Biochemist: The target is an LSM domain-containing protein from Thermococcus: MGLIQFRRLWGEKVIVERKNRDVVVGTLSGEDGMFIYLENGQLIRENQTIEVPTAIISKKSISMLRVAKNDS

The starting nanobody, numbered sequentially, is: QVQLQESGGGLVQPGGSLRLSCAASGSSYRPNSMGWYRQDPGKGRELVALINLNGNTNYAGSVKGRFTISRDNAKNTVYLEMSSLKPEDTAVYYCNALLIRSARDIRQFWGQGTQVTVSS

Predicted complex (target, then binder):
């Protein structure tokens, strides 16, 4: 099913774009074979930011996952 | 252009307490979250504690009950009260801030790090 593993990114603040164009930002706290788990999440839709304390995101729904850009 | 300045690190005996501070400057926008990560040599940074604009907090399991994060939104400053410190808390502590301007403008900023050493 979802065999991709993100273990190197556990603890990192990640930006997850889903195939439905939603963007969720949060700390990657863990995963299983089908889902990733973000803590302290924020769902971003049409310039609104909605608190999602724990986001459970299907790996199949992900179009892109990256670490939040570091700015100096 | 946000700059983060940490302070409050140092050397402390086991069981002791420290208070870390991190002030954000260089932008009029308040970060959507601020908090602390820590890093041992040769390892990645691990989350310690985060706090959002509405006061919601998240703690690593290893620090729950011993560390308290708080935020002064007027000063754009986050604080970490550390108590009952243990040798395994020894690390460089990095302040982190997340700024969300839109779905396509999400940036995070890091401080320079402050050393916390808990000596046996």
């Amino acid at each position: 099913m979802g065999l991709i593993q993100f273990r190197r990114l556990w603890g990192e603040k990640v930006i997850v774009e889903r195939k439905n164009r939603d963007v969720v930002v949060g700390t990657l706290s863990g995963e299983d074979g089908m889902f990733i788990y973000l803590e302290n999440g924020q769902l971003i839709r049409e310039n609104q930011t909605i608190e999602v304390p724990t986001a459970i995101i299907s790996k199949k729904s992900i179009s892109m996952l990256r670490v939040a850009k570091n700015d100096s | 252009q946000v700059q983060l300045q940490e302070s409050g690190g140092g050397l402390v005996q086991p069981g002791g307490s420290l208070r870390l501070s991190c002030a954000a400057s260089g932008s009029s926008y308040r970060p959507n979250s601020m908090g602390w990560y820590r890093q041992d040599p040769g390892k990645g940074r691990e989350l310690v504690a985060l706090i959002n604009l509405n006061g919601n907090t998240n703690y690593a399991g290893s620090v729950k009950g011993r560390f308290t994060i708080s935020r002064d939104n007027a000063k754009n400053t986050v604080y970490l009260e550390m108590s009952s410190l243990k040798p395994e808390d020894t690390a460089v502590y990095y302040c982190n801030a997340l700024l969300i301007r839109s779905a396509r403008d999400i940036r995070q900023f890091w401080g320079q790090g402050t050393q916390v050493t808990v000596s046996s």

Structural biologist: All structures and outcomes here are computed, not measured.

Biochemist: In the binder's CDR3, L98 rests on target K13 and V25, and F109 on target D71. L98Y/F109P would impair predicted recognition. True?

Structural biologist: True. No reliable pose emerges. Tyrosine may crowd the site, or proline constrain the backbone; the effects can't be separated.

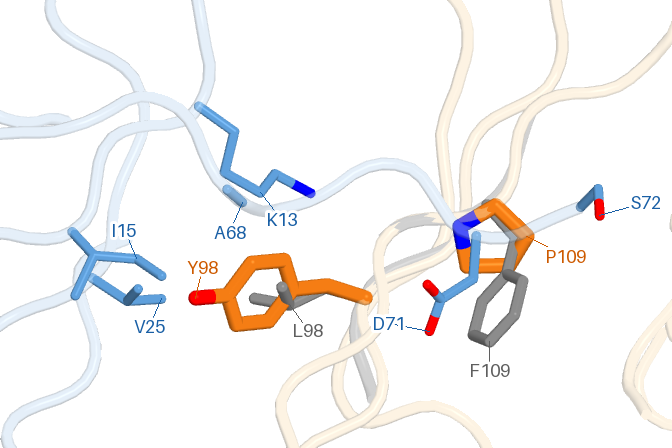
L98Y/F109P overlaid near target K13, V25 and D71, with old side chains gray, new ones orange and target residues blue. Throughout, dashed lines are the polar contacts of just the one model drawn; some don't hold up in repeat predictions, and the text doesn't count them.

Biochemist: N96 in CDR3 hydrogen-bonds to target K13. Which way does predicted affinity move with N96T?

Structural biologist: Downward, with no dependable pose. In this parent, shorter threonine may struggle to reach the lysine.

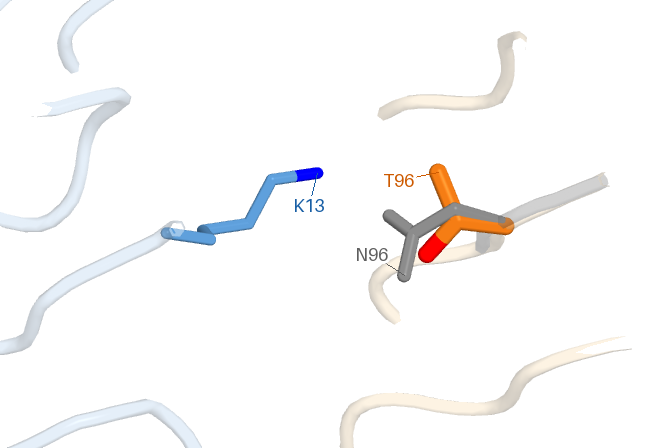
N96T overlaid beside target K13.

Biochemist: I100 in CDR3 lies against target Q42 and I44. Does I100L damage the modelled interface?

Structural biologist: Yes, binding likely suffers, and the placement becomes uncertain. Leucine is similarly hydrophobic but branches differently, so shape may matter.

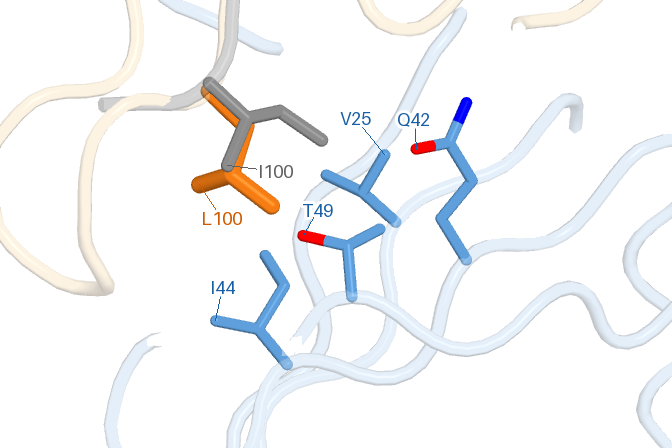
I100L overlaid near target Q42 and I44.

Biochemist: Back at the binder's hydrogen bond to target K13, would N96D impair predicted recognition?

Structural biologist: It would. Aspartate could pair with lysine in principle, but no convincing pose appears to explain the loss.

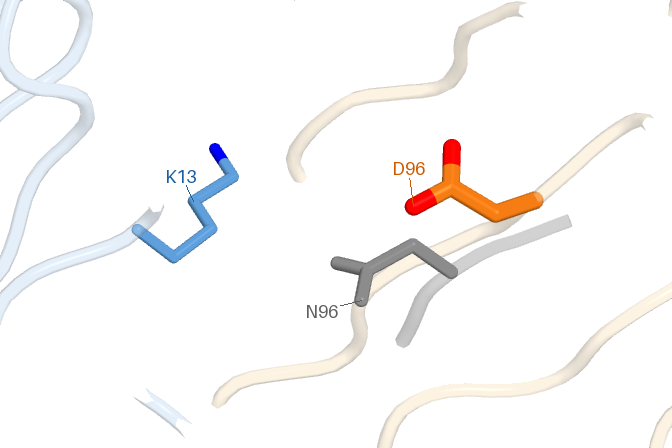
N96D beside target K13.

Biochemist: N54 in CDR2 touches target E51. Where does predicted affinity go with N54H?

Structural biologist: Down, without a settled pose. The ring may fit poorly against this strand.

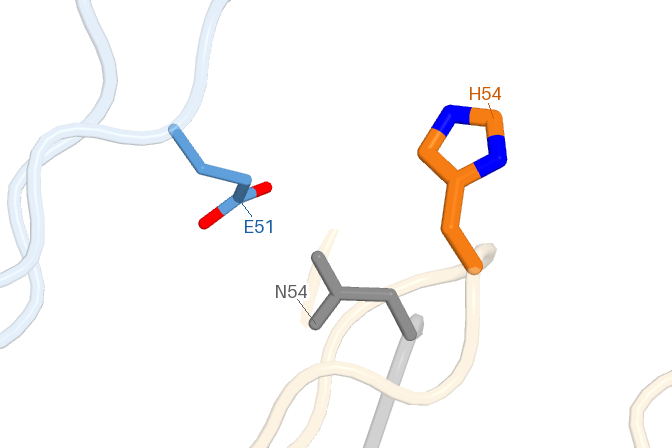
N54H beside target E51.

Biochemist: Does L98N, replacing the leucine against target K13 and V25, harm the modelled interface?

Structural biologist: Yes, binding likely weakens. The pose is unreliable, but a polar amide is plausibly a poor partner for valine.

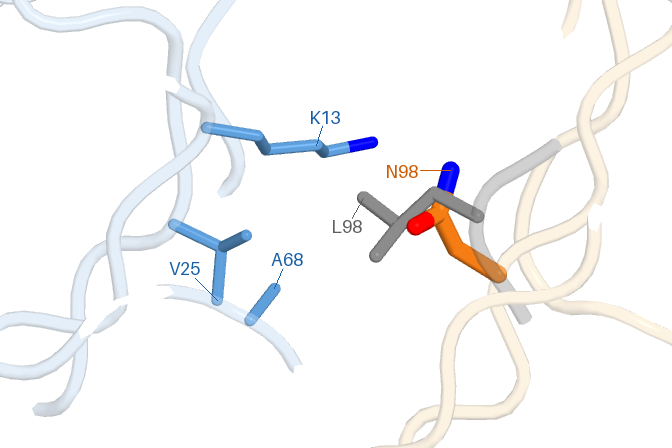
L98N near target K13 and V25.

Biochemist: N54E/L98E alters the contacts with target E51, K13 and V25. Predicted recognition would suffer. True?

Structural biologist: True, and no clear pose forms. Repulsion from target E51 or charge against target V25 could be responsible.

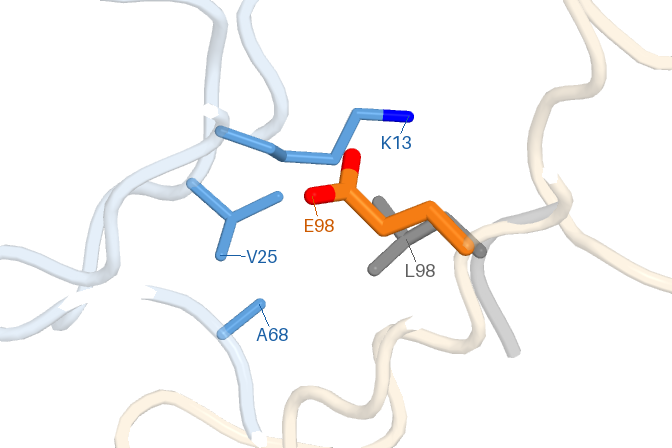
L98E overlaid near target K13 and V25.

Biochemist: N32 in CDR1 grazes target Q42 and T49, while binder N54 meets target E51. Which way does N32I/N54D move predicted affinity?

Structural biologist: Downward, again without a trustworthy pose. Placing an acid beside glutamate is suspect, but neither replacement is isolated.

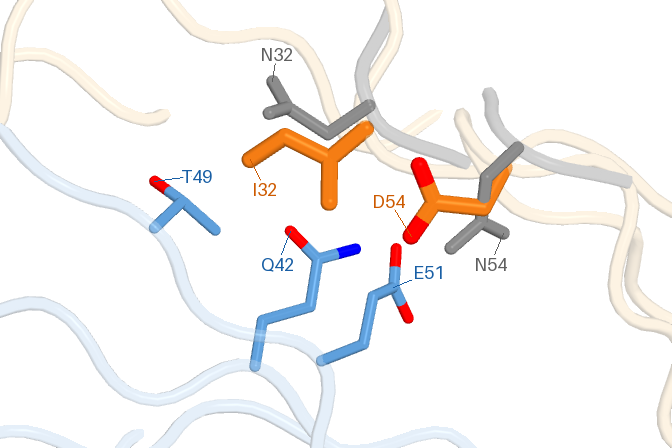
N32I/N54D near target Q42, T49 and E51.

Biochemist: Q108 in CDR3 touches target A68, hydrogen-bonds to its backbone, and pairs backbones with target D71. Does Q108N damage the modelled interface?

Structural biologist: No, it likely benefits binding, and becomes the parent. Asparagine keeps those contacts and adds hydrogen bonds to target K13 and, through its backbone, D71. The shorter amide seems better placed, although some CDR2 packing is lost.

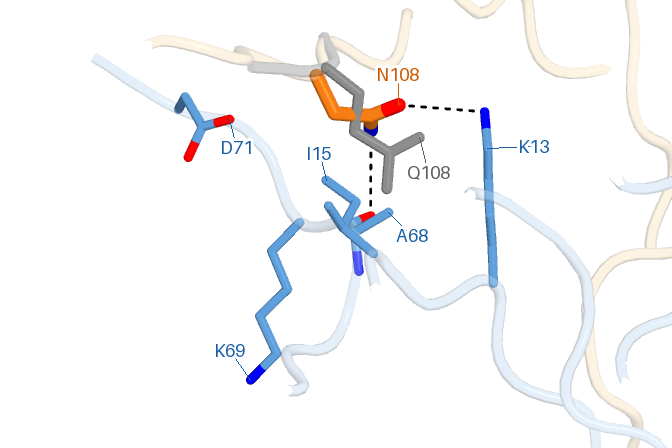
Q108N near target K13, A68 and D71, with the old binder overlaid.

Biochemist: I106 in CDR3 sits on target V23 and I44, and its backbone bonds to target R66. I106D would impair predicted recognition. True?

Structural biologist: True, severely, leaving no credible pose. Burying a charge against this hydrophobic patch is probably costly.

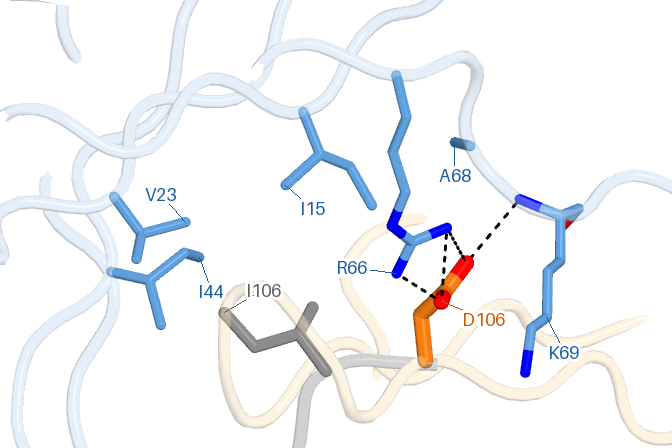
I106D near target V23, I44 and R66.

Biochemist: N96 still hydrogen-bonds to target K13. Which way does N96T move predicted affinity in this parent?

Structural biologist: Upward, so it is carried forward. Threonine keeps the bond, and binder N108 now also packs against that lysine. The earlier parent differed only in having Q108, so these positions apparently cooperate around target K13.

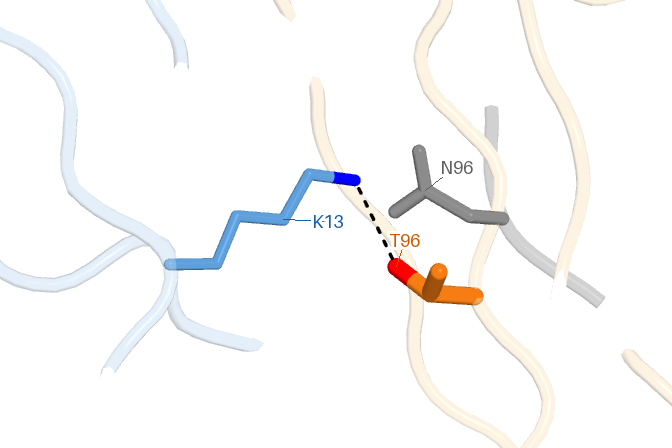
N96T beside target K13.

Biochemist: R107 in CDR3 leans on target D71. Does R107H damage the modelled interface?

Structural biologist: Yes, binding likely suffers greatly. Histidine touches and hydrogen-bonds to that aspartate, but binder N56 loses its bond to target E51, and binder R104 its packing on target R21. Giving up positive charge near an acid may also hurt.

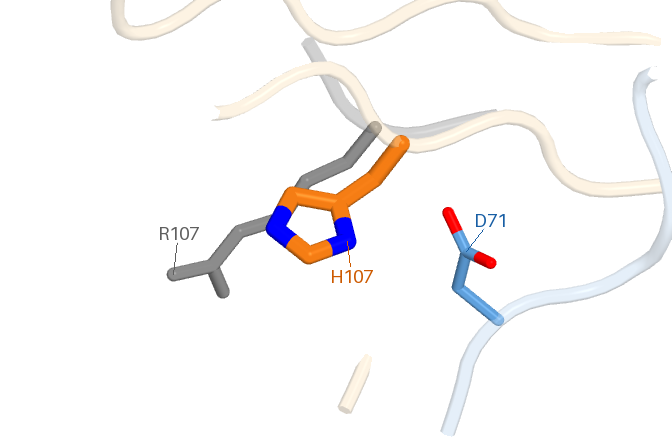
R107H beside target D71.

Biochemist: I106T replaces the isoleucine on target V23 and I44. Would predicted recognition be impaired?

Structural biologist: Yes, sharply, with no dependable pose. Threonine keeps the branching but is smaller and polar, which probably suits this patch poorly.

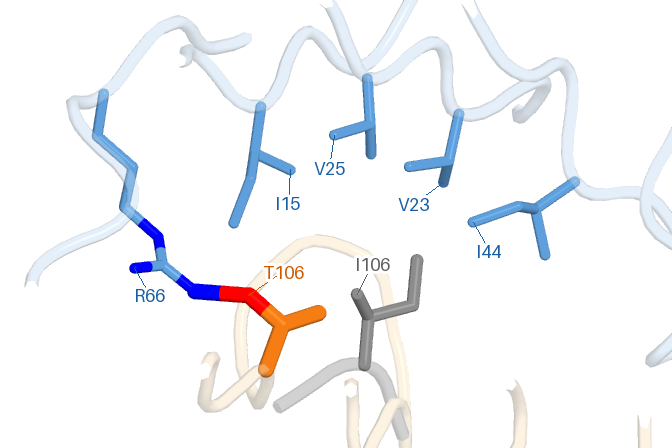
I106T near target V23 and I44.

Biochemist: Binder L98 touches target V25; binder N108 bonds to target K13 and D71 and touches A68. Where does L98N/N108F take predicted affinity?

Structural biologist: Far downward. N98 bonds to target K13 and Q42 but leaves V25. F108 packs on target K13, I15, V25 and A68 and keeps the D71 bonds, but cannot hydrogen-bond to the lysine. Binder contacts with target R21 and E51 are also lost. Swapping polar and hydrophobic roles seems unfavorable, though the blame can't be divided.

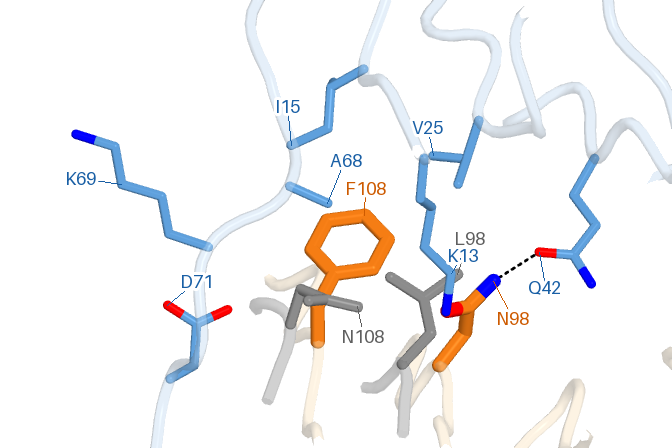
L98N/N108F near target K13, V25, Q42 and A68.

Biochemist: N56 in CDR2 touches and hydrogen-bonds to target E51. Does N56Y harm the modelled interface?

Structural biologist: Yes, binding likely declines. Tyrosine lies on target N40 and P53 instead, and framework Y37 trades its bond to target T27 for one to the G11 backbone. The bulky ring may shift the binder.

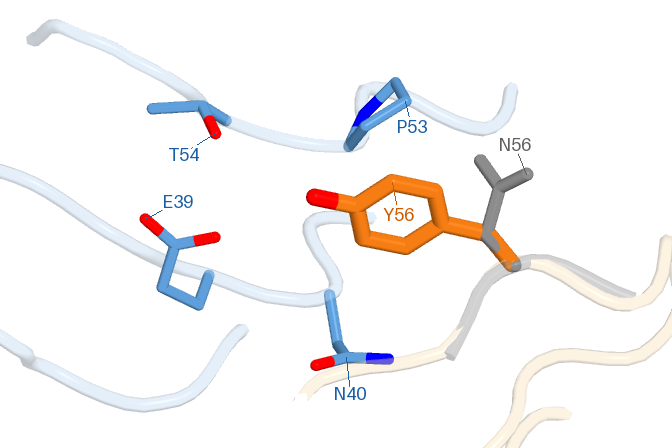
N56Y near target N40 and P53, with the old binder overlaid.

Biochemist: A103 in CDR3 contacts target I44. A103K would impair predicted recognition. True?

Structural biologist: True. The lysine leaves that isoleucine for target R21, while binder R104 loses its contacts with that arginine. It may displace its neighbor while bringing like charges together.

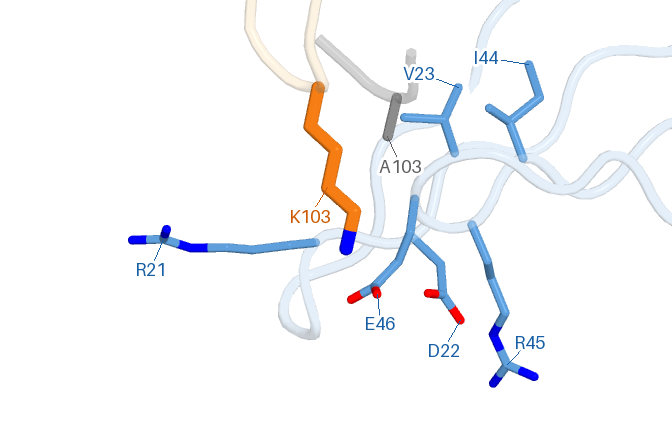
A103K near target R21 and I44.

Biochemist: N52 in CDR2 hydrogen-bonds to target E51, and binder F109 rests on target D71. Which way does N52A/F109Y move predicted affinity?

Structural biologist: Downward. Alanine hardly reaches the glutamate, while tyrosine contacts target D71 and S72. The missing hydrogen bond is a plausible cause, but isn't tested alone.

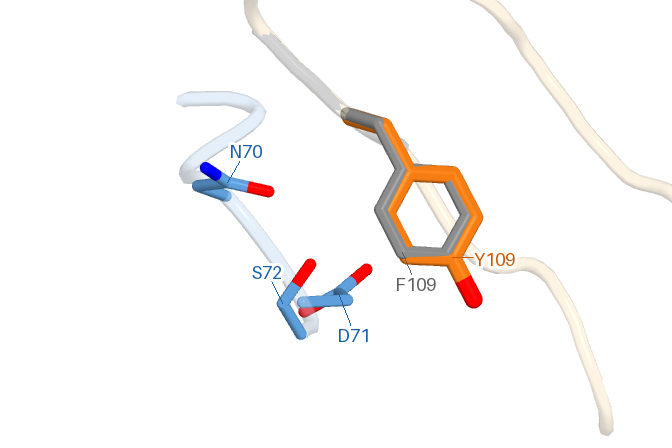
F109Y near target D71 and S72.

Biochemist: Does I106G, removing the side chain against target V23 and I44, damage the modelled interface?

Structural biologist: Yes, binding likely falls steeply, and no firm pose remains. As with aspartate and threonine, lost hydrophobic packing is the likely cause.

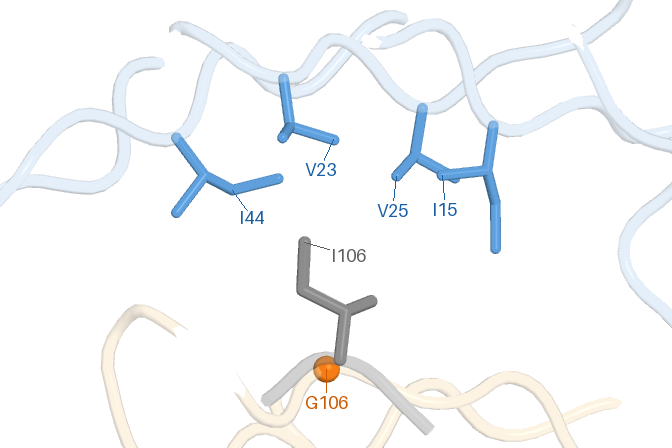
I106G overlaid near target V23 and I44.

Biochemist: Binder N54 now hydrogen-bonds to target E51, and binder A103 touches target I44. N54S/A103K would impair predicted recognition. True?

Structural biologist: Not true; predicted recognition improves greatly, and both replacements stay. S54 bonds to target E51 through side chain and backbone, joined by the binder's L53 backbone. K103 now lies along target V23 and I44 and bonds to the R21 backbone. Since A103K alone fares worse, serine may allow a seating that suits the lysine, but N54S alone is untested.

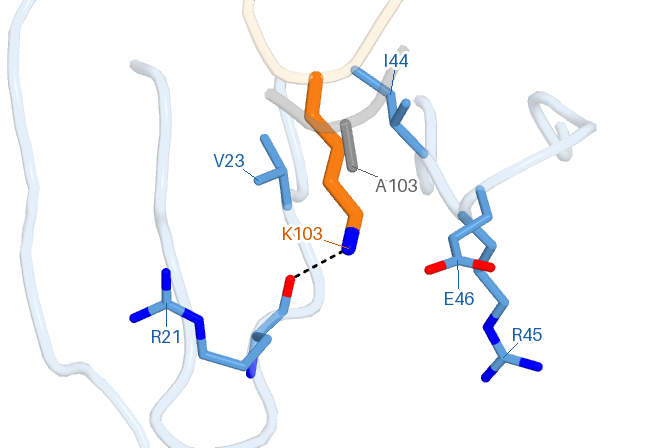
A103K near target R21, V23 and I44.

Biochemist: Which design is best overall?

Structural biologist: N54S/N96T/A103K/Q108N, predicted to bind far better than the start, with a confidently modelled interface: QVQLQESGGGLVQPGGSLRLSCAASGSSYRPNSMGWYRQDPGKGRELVALINLSGNTNYAGSVKGRFTISRDNAKNTVYLEMSSLKPEDTAVYYCTALLIRSKRDIRNFWGQGTQVTVSS

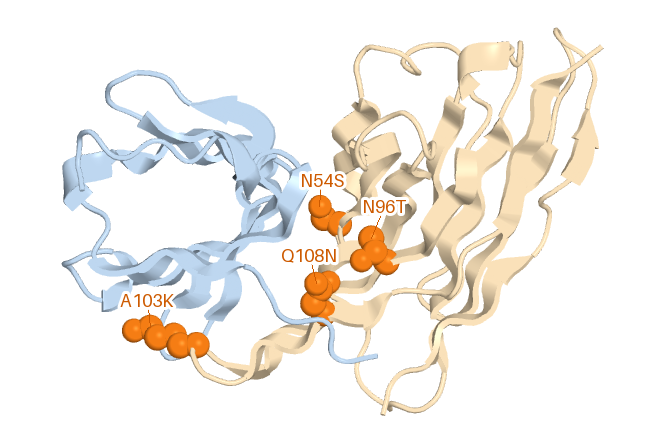
The final complex, target pale blue and binder pale orange, with changed side chains as orange spheres.

Biochemist: What does this target want from a binder?

Structural biologist: The predictions favor hydrophobic CDR3 side chains, L98, I100 and especially I106, over the target strands carrying I15, V23, V25 and I44. Target K13 suits compact, neutral hydrogen-bonding partners, with binder T96 helping only alongside N108. At target D71, they favor backbone pairing from binder N108 and arginine at 107. Target E51 suits small polar CDR2 residues, N52 and S54, and binder K103 helps only in the variant containing S54.

They disfavor shrinking binder position 106 or making it polar, asparagine at 98, leucine at 100, histidine at 107, and rings at 54 or 56. Every variant that introduces an acid also fares worse. A replacement that loses in one parent or combination can still be favored in another.